# Recognition of a ribonuclease P protein by a nanobody

The target is the protein component of ribonuclease P from a bacterium of the Patescibacteria group. Ribonuclease P removes the 5′ leader from precursor transfer RNAs.

Target sequence: MLKKINRLTKKKEFENVHKKGRPSFDKIMGVKTVGNELKLNRFGIIVSIKISKQAVIRNKVKRRLREAVRLEIDDLKPGNDIIIITLPLIKSCELKDISDSLKKHFYRLYLYKTKR

Starting nanobody (VHH): QGQLVESGGGLVQPGGSLRLSCADAGSDYIIIEMGWYRQAPGKERELVARIFFDIFATYADFVKGRFTISRDNAKSTLYLQMNSLKPEDTAMYYCAKTVFLGGNREQTYWGQGTRVTVSA

Folding the sequences together gives this model.
């Protein structure tokens, strides 16, 4: 489970990342990231009712994204605010597709720690 | 919150073209979706085209490649280019904007509409 300290919760936090953040998009999601003044990463997830009217489907998508972030977070550089923006096709994806897309975005946005 | 103001409707012959515009007065809200809807007399309002996060556009099946949705972010304006118009496209056309309000909250705002009439 993604810890509460690693979550964006306020509307203005989401808006800041959206306005200032560097983007990466594919057909199922977008990721935006901007530096913060903290020693940790914070993640916000947007799943609109436009993706599905069924709350169980939206909650499943959100849960899968939080789990995918949790599995990667220790490999990421600290100090970033990150939003994950879902697109309609995500509801038809398997967990592996969602996880692979998220990892690709993190890589493209230079969020992973540098290896020797 | 800005007002949505549609324009570009009118009378056109079958096979003709129109370009609808929707001026958005703007806001700092995250725009989840903008879209075009239509309502013919006696019918329910139906989706024509939508664009998610200014990136991903989708179309209703009846569009069949005849219409194109686009957004000019510099002018804060949404467009619908309508080609190969048919009498069944006759309707009032509405612009809609859905914004993120934080948490699980969102809100949709509607324009007043612009009339499109396709007849010989």
């Amino acid at each position: 489970m993604l810890k509460k300290i690693n979550r964006l919760t306020k509307k203005k936090e989401f808006e800041n990342v959206h306005k200032k953040g560097r983007p990466s998009f594919d057909k199922i999601m977008g990721v935006k990231t901007v530096g913060n003044e903290l020693k940790l990463n914070r993640f916000g997830i947007i799943v609109s009712i436009k993706i599905s009217k069924q709350a169980v489907i939206r909650n499943k998508v959100k849960r899968r994204l939080r789990e995918a972030v949790r599995l990667e977070i220790d490999d990421l550089k600290p100090g970033n605010d990150i939003i994950i923006i879902t697109l309609p096709l995500i509801k038809s994806c398997e967990l592996k597709d969602i996880s692979d897309s998220l990892k690709k975005h993190f890589y493209r946005l230079y969020l992973y720690k540098t290896k020797r | 919150q800005g007002q949505l103001v549609e324009s570009g409707g009118g009378l056109v012959q079958p096979g003709g073209s129109l370009r609808l515009s929707c001026a958005d007065a703007g806001s700092d809200y995250i725009i989840i979706e903008m879209g075009w809807y239509r309502q013919a007399p006696g019918k329910e309002r139906e989706l024509v085209a939508r664009i998610f996060f200014d990136i991903f556009a989708t179309y209703a099946d009846f569009v069949k490649g005849r219409f194109t949705i686009s957004r000019d972010n510099a002018k804060s304006t949404l467009y619908l280019q309508m080609n190969s118009l048919k009498p069944e496209d006759t309707a009032m056309y509405y612009c809609a904007k859905t914004v993120f309000l934080g948490g699980n909250r969102e809100q949709t705002y509607w324009g007043q509409g612009t009339r499109v009439t396709v007849s010989a």

Residues are numbered sequentially along each chain, without an antibody scheme. The target site has a nonpolar component, made of Phe14, Phe25, Ile46, Ile49, Ile85, Leu87 and Pro88. Alongside these lie Glu15, His18, Asp26, Ser48 and Thr86, and the basic side chains of Lys11, Lys27, Lys50 and Lys62.

The starting nanobody engages this surface with all three binding loops, CDR1, CDR2 and CDR3. Each variant is made from, and compared with, the best design so far, called the template. However reasonable they appear, the structures and binding effects described here are computed predictions, not measurements.

## p.Ile30Leu

With p.Ile30Leu in CDR1, predicted affinity rises. The isoleucine rests against target Phe14, Glu15 and His18. Leucine keeps the two ring contacts and, in this model, exchanges Glu15 for the strand residue Ile46, while binder Tyr29 loses its contact with target Lys11. The side chains are isomers, so the gain probably comes from shape: branching one carbon farther from the backbone may fill the space between helix and strand better. This variant becomes the template.

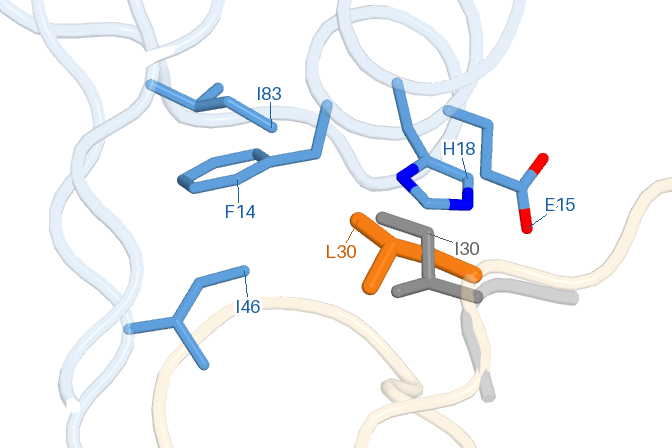
The p.Ile30Leu substitution, with the old side chain gray, the new one orange, and target Phe14, Glu15, His18, Ile46 and Ile83 blue. The close-ups each come from a single predicted structure, whose polar contacts are dashed; a bond that most other predictions lack is treated as absent in the text.

## p.Thr108Glu

The CDR3 variant p.Thr108Glu is more likely to bind, by the model. Threonine only grazes target Lys50, whereas the longer, negatively charged glutamate forms a salt bridge with it. The lysine gives up its salt bridge with binder Glu33 and its packing against binder Thr98. One ion pair thus replaces another, which suggests that position 108 presents the charge more favorably. Glu108 joins Leu30 in the template.

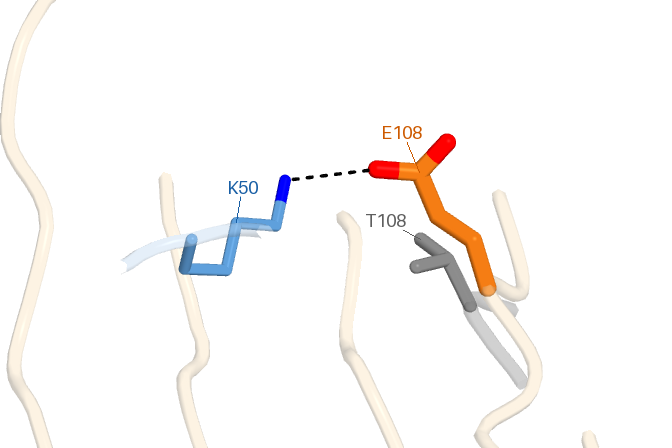
The p.Thr108Glu substitution beside target Lys50.

## p.Phe53Ile

Predicted affinity falls steeply with p.Phe53Ile in CDR2. Phenylalanine lies against Ile85 on a target strand, but the isoleucine variant cannot be placed reliably on the target. Both residues are hydrophobic, so the likely loss is the reach and flat face of the ring. The template keeps Phe53.

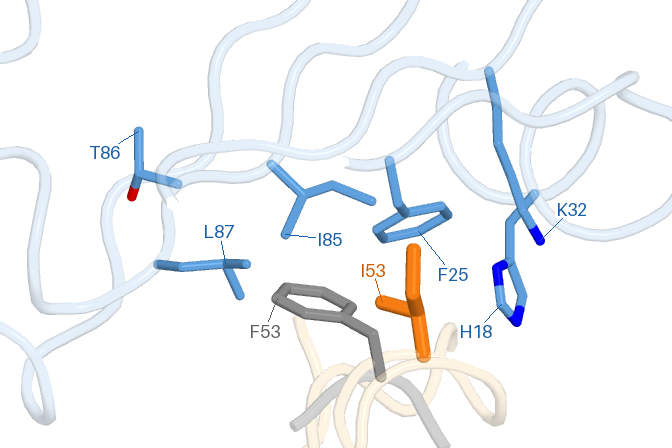
The p.Phe53Ile substitution among target His18, Phe25, Lys32, Ile85, Thr86 and Leu87.

## p.Phe100Tyr

In CDR3, p.Phe100Tyr makes the nanobody less likely to bind, by the model. Either ring meets target Phe14 and Ile46, so the contacts do not explain the difference. Tyrosine's hydroxyl may carry a cost in shedding water near these nonpolar residues. The substitution is not retained.

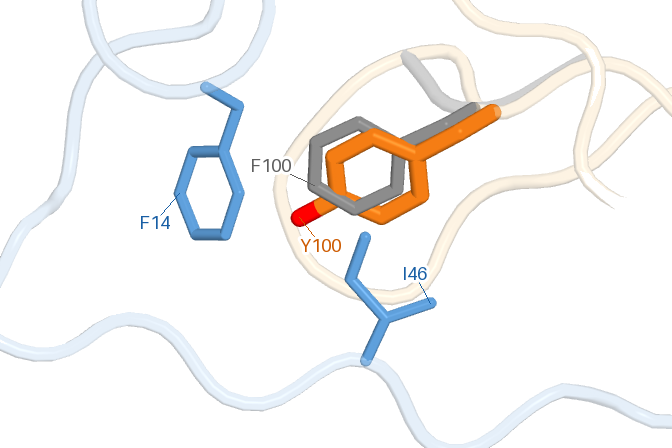
The p.Phe100Tyr substitution with target Phe14 and Ile46.

## p.Ala57Thr

Modelled affinity falls with p.Ala57Thr in CDR2. Neither residue makes a consistent contact with the target, although neighboring binder Phe56 gains one with target Lys27. The branched threonine might alter the loop's conformation, but the contacts offer no clear cause. Ala57 stays.

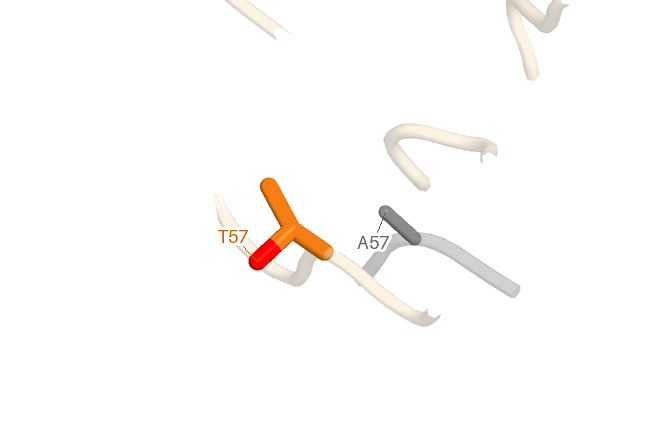
The p.Ala57Thr substitution, with no target residue near enough to draw.

## p.Phe100Ile

The p.Phe100Ile variant is far less likely to bind, by the model. The template's ring meets both target Phe14 and Ile46, and with isoleucine the binding arrangement becomes uncertain. A shorter side chain branched near the backbone may be unable to span these partners. Phe100 is kept.

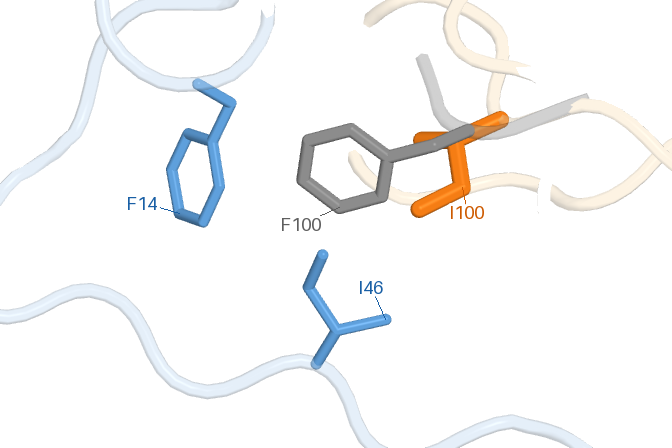
The p.Phe100Ile substitution next to target Phe14 and Ile46.

## p.Phe53Met

With p.Phe53Met, predicted affinity falls sharply. Methionine preserves the contact with target Ile85 and adds His18 and Phe25. Elsewhere, binder Leu30 loses target Ile46, binder Ile32 moves from target Ser48 to Ile85, and binder Phe56 picks up target Asp26. A flexible chain in place of a rigid ring seems to let the interface settle differently, and touching more residues need not mean a better fit. The template is unchanged.

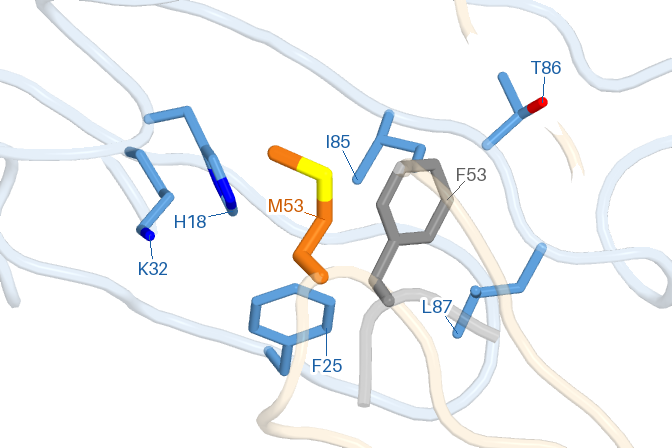
The p.Phe53Met substitution with target His18, Phe25, Lys32, Ile85, Thr86 and Leu87.

## p.Glu106Tyr

The CDR3 substitution p.Glu106Tyr brings a large fall in computed affinity. Glutamate lies along target Ser48 and Ile49, hydrogen bonding to the serine and to the isoleucine's backbone. Tyrosine instead contacts target Ile46 and Val47 and bonds to the Val47 backbone.

Binder Asn104 also loses its hydrogen bond to target Lys62, binder Leu30 parts from target Ile46, and binder Arg50 comes close to the similarly charged target Lys50. The bulky, neutral ring apparently disrupts a polar network that its new bond cannot replace. Glu106 remains.

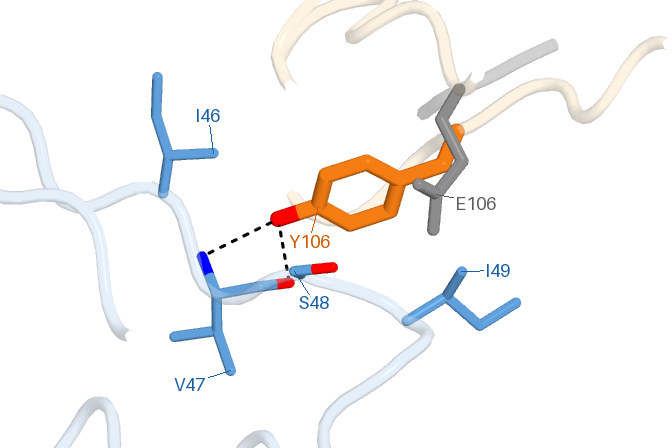
The p.Glu106Tyr substitution along target Ile46, Val47, Ser48 and Ile49.

## p.Thr98Gln

By the model, the nanobody is much less likely to bind with p.Thr98Gln in CDR3. Threonine lightly brushes target Ser48 and Lys50, and glutamine makes similarly marginal contact with Ile49 and Lys50. Binder Ile32 trades target Ser48 for Ile85, and binder Glu106 loses its packing against target Ile49, although binder Glu33 regains its salt bridge with target Lys50. The longer side chain may displace its neighbors from this part of the target. The template retains Thr98.

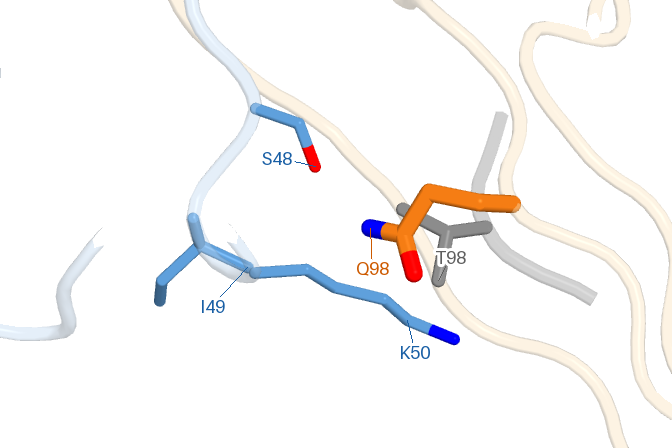
The p.Thr98Gln substitution near target Ser48, Ile49 and Lys50.

## p.Leu30His

Expected affinity falls markedly with p.Leu30His. In the current template, leucine sits against target Phe14, Glu15, His18 and Ile46; with histidine, no dependable arrangement of the complex emerges. A flat, polar imidazole is probably a poor match for a position that accommodates isoleucine and favors leucine. Leu30 is retained.

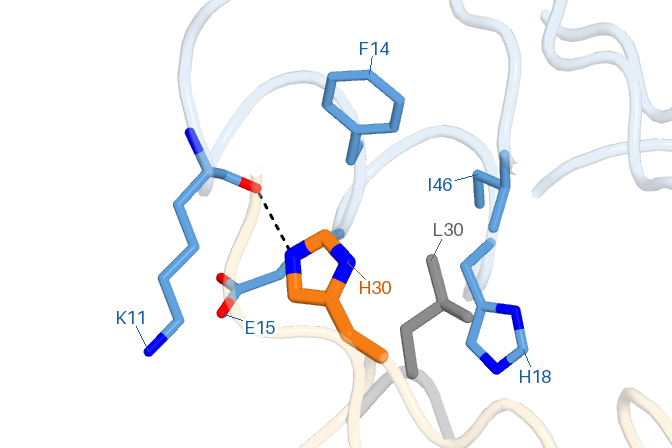
The p.Leu30His substitution among target Lys11, Phe14, Glu15, His18 and Ile46.

## p.Phe53Leu

The p.Phe53Leu variant is far less likely to bind, according to the model. The phenylalanine contacts target Ile85, but the leucine variant's placement is too uncertain to assign contacts. Isoleucine, methionine and leucine all fall well short here, pointing to a need for the ring's size and shape as well as its hydrophobicity. Phe53 stays.

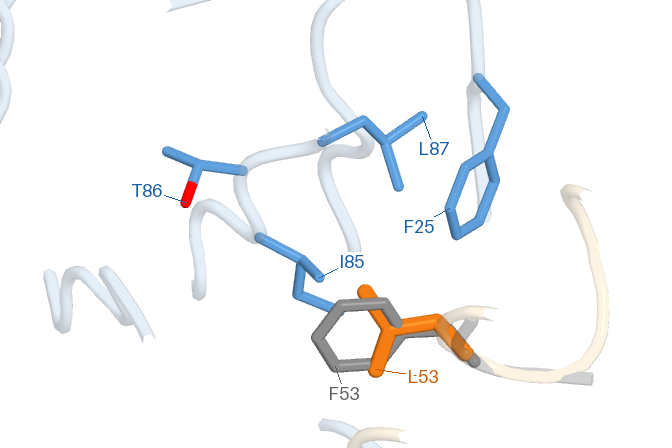
The p.Phe53Leu variant laid onto the template's pose, with target Phe25, Ile85, Thr86 and Leu87.

## p.Leu101Val

Predicted affinity falls greatly with p.Leu101Val in CDR3. Leucine only skims target Lys11, yet the valine variant has no well-defined position on the target. So slight a contact does not account for the result. Valine's branching near the backbone might reshape the loop that presents binder Phe100. The substitution is dropped.

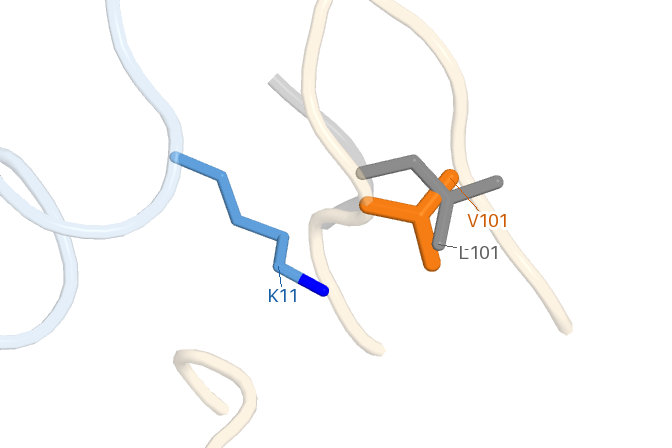
The p.Leu101Val substitution beside target Lys11.

## p.Phe100Met

With p.Phe100Met, binding is much less likely in the model. Phenylalanine engages target Phe14 and Ile46, whereas methionine leaves the geometry of the complex unresolved. Methionine reaches farther than isoleucine, so reach alone seems insufficient, and a broad, rigid aromatic surface probably matters. The template keeps Phe100.

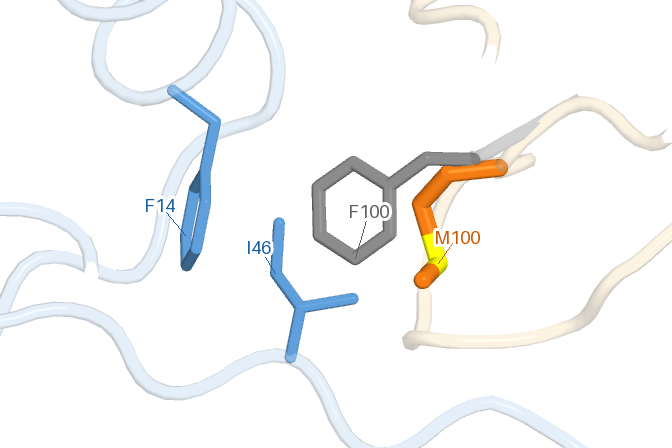
The p.Phe100Met substitution with target Phe14 and Ile46.

## p.Tyr29Ser

In CDR1, p.Tyr29Ser makes predicted affinity rise. Tyrosine has only a glancing contact with target Glu15, while serine forms a hydrogen bond to it. Binder Phe56 also gains a contact with target Lys27. Both side chains bear a hydroxyl, but serine holds it near the backbone, apparently at a better distance for the glutamate. Ser29 is carried forward with Leu30 and Glu108.

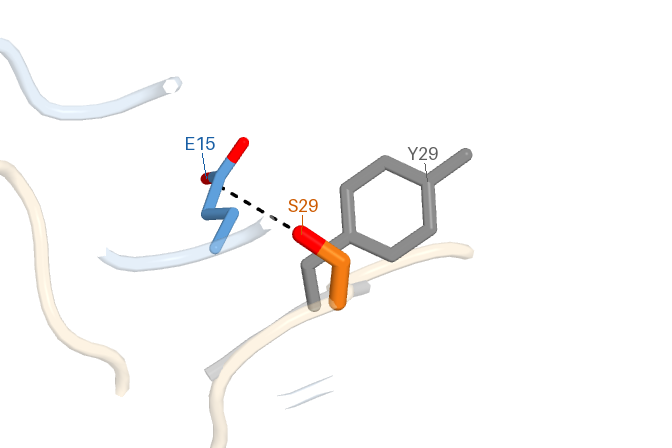
The p.Tyr29Ser substitution beside target Glu15.

## p.Phe100Tyr on the Ser29 template

On this template, p.Phe100Tyr leaves predicted affinity about the same. Tyrosine keeps the contacts with target Phe14 and Ile46 and now also reaches Lys11, which may offset a cost of the hydroxyl. Across both templates it is tolerated better than isoleucine or methionine, consistent with a preference for a ring. It offers no advantage, and Phe100 stays.

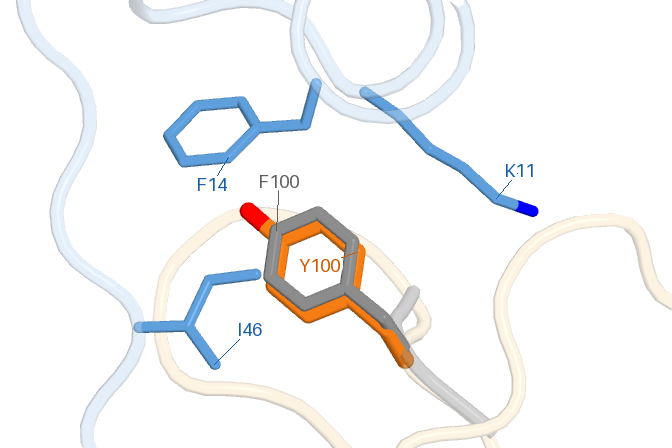
The p.Phe100Tyr substitution with target Lys11, Phe14 and Ile46.

## p.Phe56Tyr

The CDR2 variant p.Phe56Tyr is about as likely to bind as the template, by the model. Phenylalanine touches target Lys27 and Leu87, and tyrosine retains only Leu87. The Lys27 contact therefore seems to matter little, in keeping with its appearance in the less favorable p.Ala57Thr variant. Phe56 is kept.

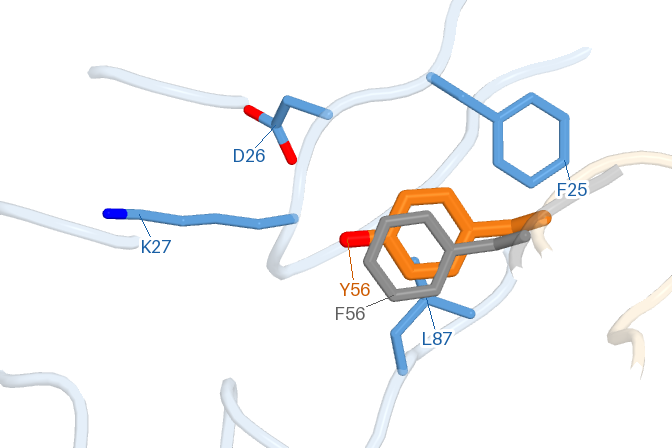
The p.Phe56Tyr substitution near target Phe25, Asp26, Lys27 and Leu87.

## p.Arg50Tyr

Computed affinity falls steeply with p.Arg50Tyr in CDR2. The binder's arginine is at the edge of contact with target Lys50 and Pro88. Tyrosine lies directly against that lysine, but binder Phe52 loses its contact there, and binder Leu30 and Ile32 lose target Ile46 and Ser48, respectively. Removing a positive charge near a lysine can relieve repulsion, yet here any such benefit appears outweighed by disturbed packing. Arg50 remains.

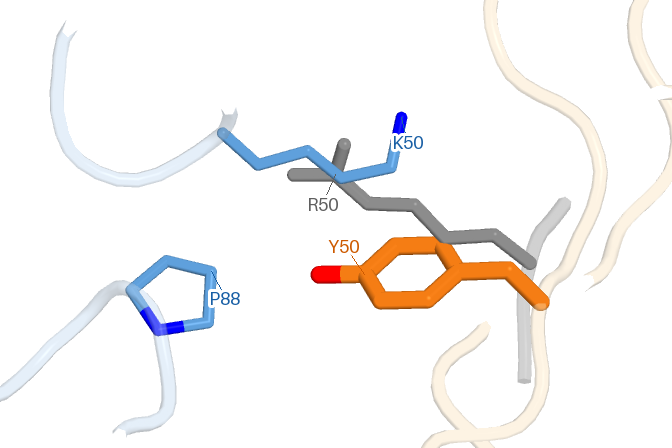
The p.Arg50Tyr substitution with target Lys50 and Pro88.

## p.Tyr29Ser + p.Ile30Leu + p.Thr108Glu

The best design overall combines these three substitutions. By the model, it is far more likely to bind than the starting nanobody, although its interface is predicted with only moderate confidence.

Final sequence: QGQLVESGGGLVQPGGSLRLSCADAGSDSLIIEMGWYRQAPGKERELVARIFFDIFATYADFVKGRFTISRDNAKSTLYLQMNSLKPEDTAMYYCAKTVFLGGNREQEYWGQGTRVTVSA

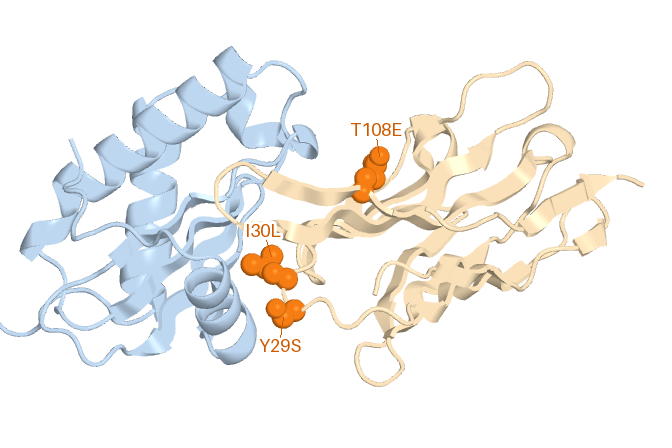
The whole final complex, with the target pale blue, the binder pale orange, and the side chains of p.Tyr29Ser + p.Ile30Leu + p.Thr108Glu as orange spheres.

## What the target favors

The predictions favor aromatic rings at two binder positions. In the final complex, Phe53 meets target His18, Phe25, Ile46 and Ile85, and Phe100 meets target Phe14 and Ile46. Position 30 shares the latter patch and favors an aliphatic side chain, leucine over isoleucine. Binder Ile32, Phe52, Ile55 and Phe56 extend the nonpolar surface, though of these only position 56 is varied, and it accepts tyrosine.

The favored polar groups are a small hydrogen-bond donor at binder position 29 for target Glu15, glutamate at 106 for target Ser48 and the Ile49 backbone, and glutamate at 108 for target Lys50. Binder Asn104 and framework Tyr37 add hydrogen bonds to target Lys62 and Lys50, respectively.

The predictions argue against nonaromatic replacements at binder positions 53 and 100, histidine at 30, and tyrosine at 106. They also favor keeping binder Arg50, Ala57, Thr98 and Leu101. These make little or no direct contact, yet the substitution tried at each lowers predicted affinity, perhaps because they help position the residues that carry the interface.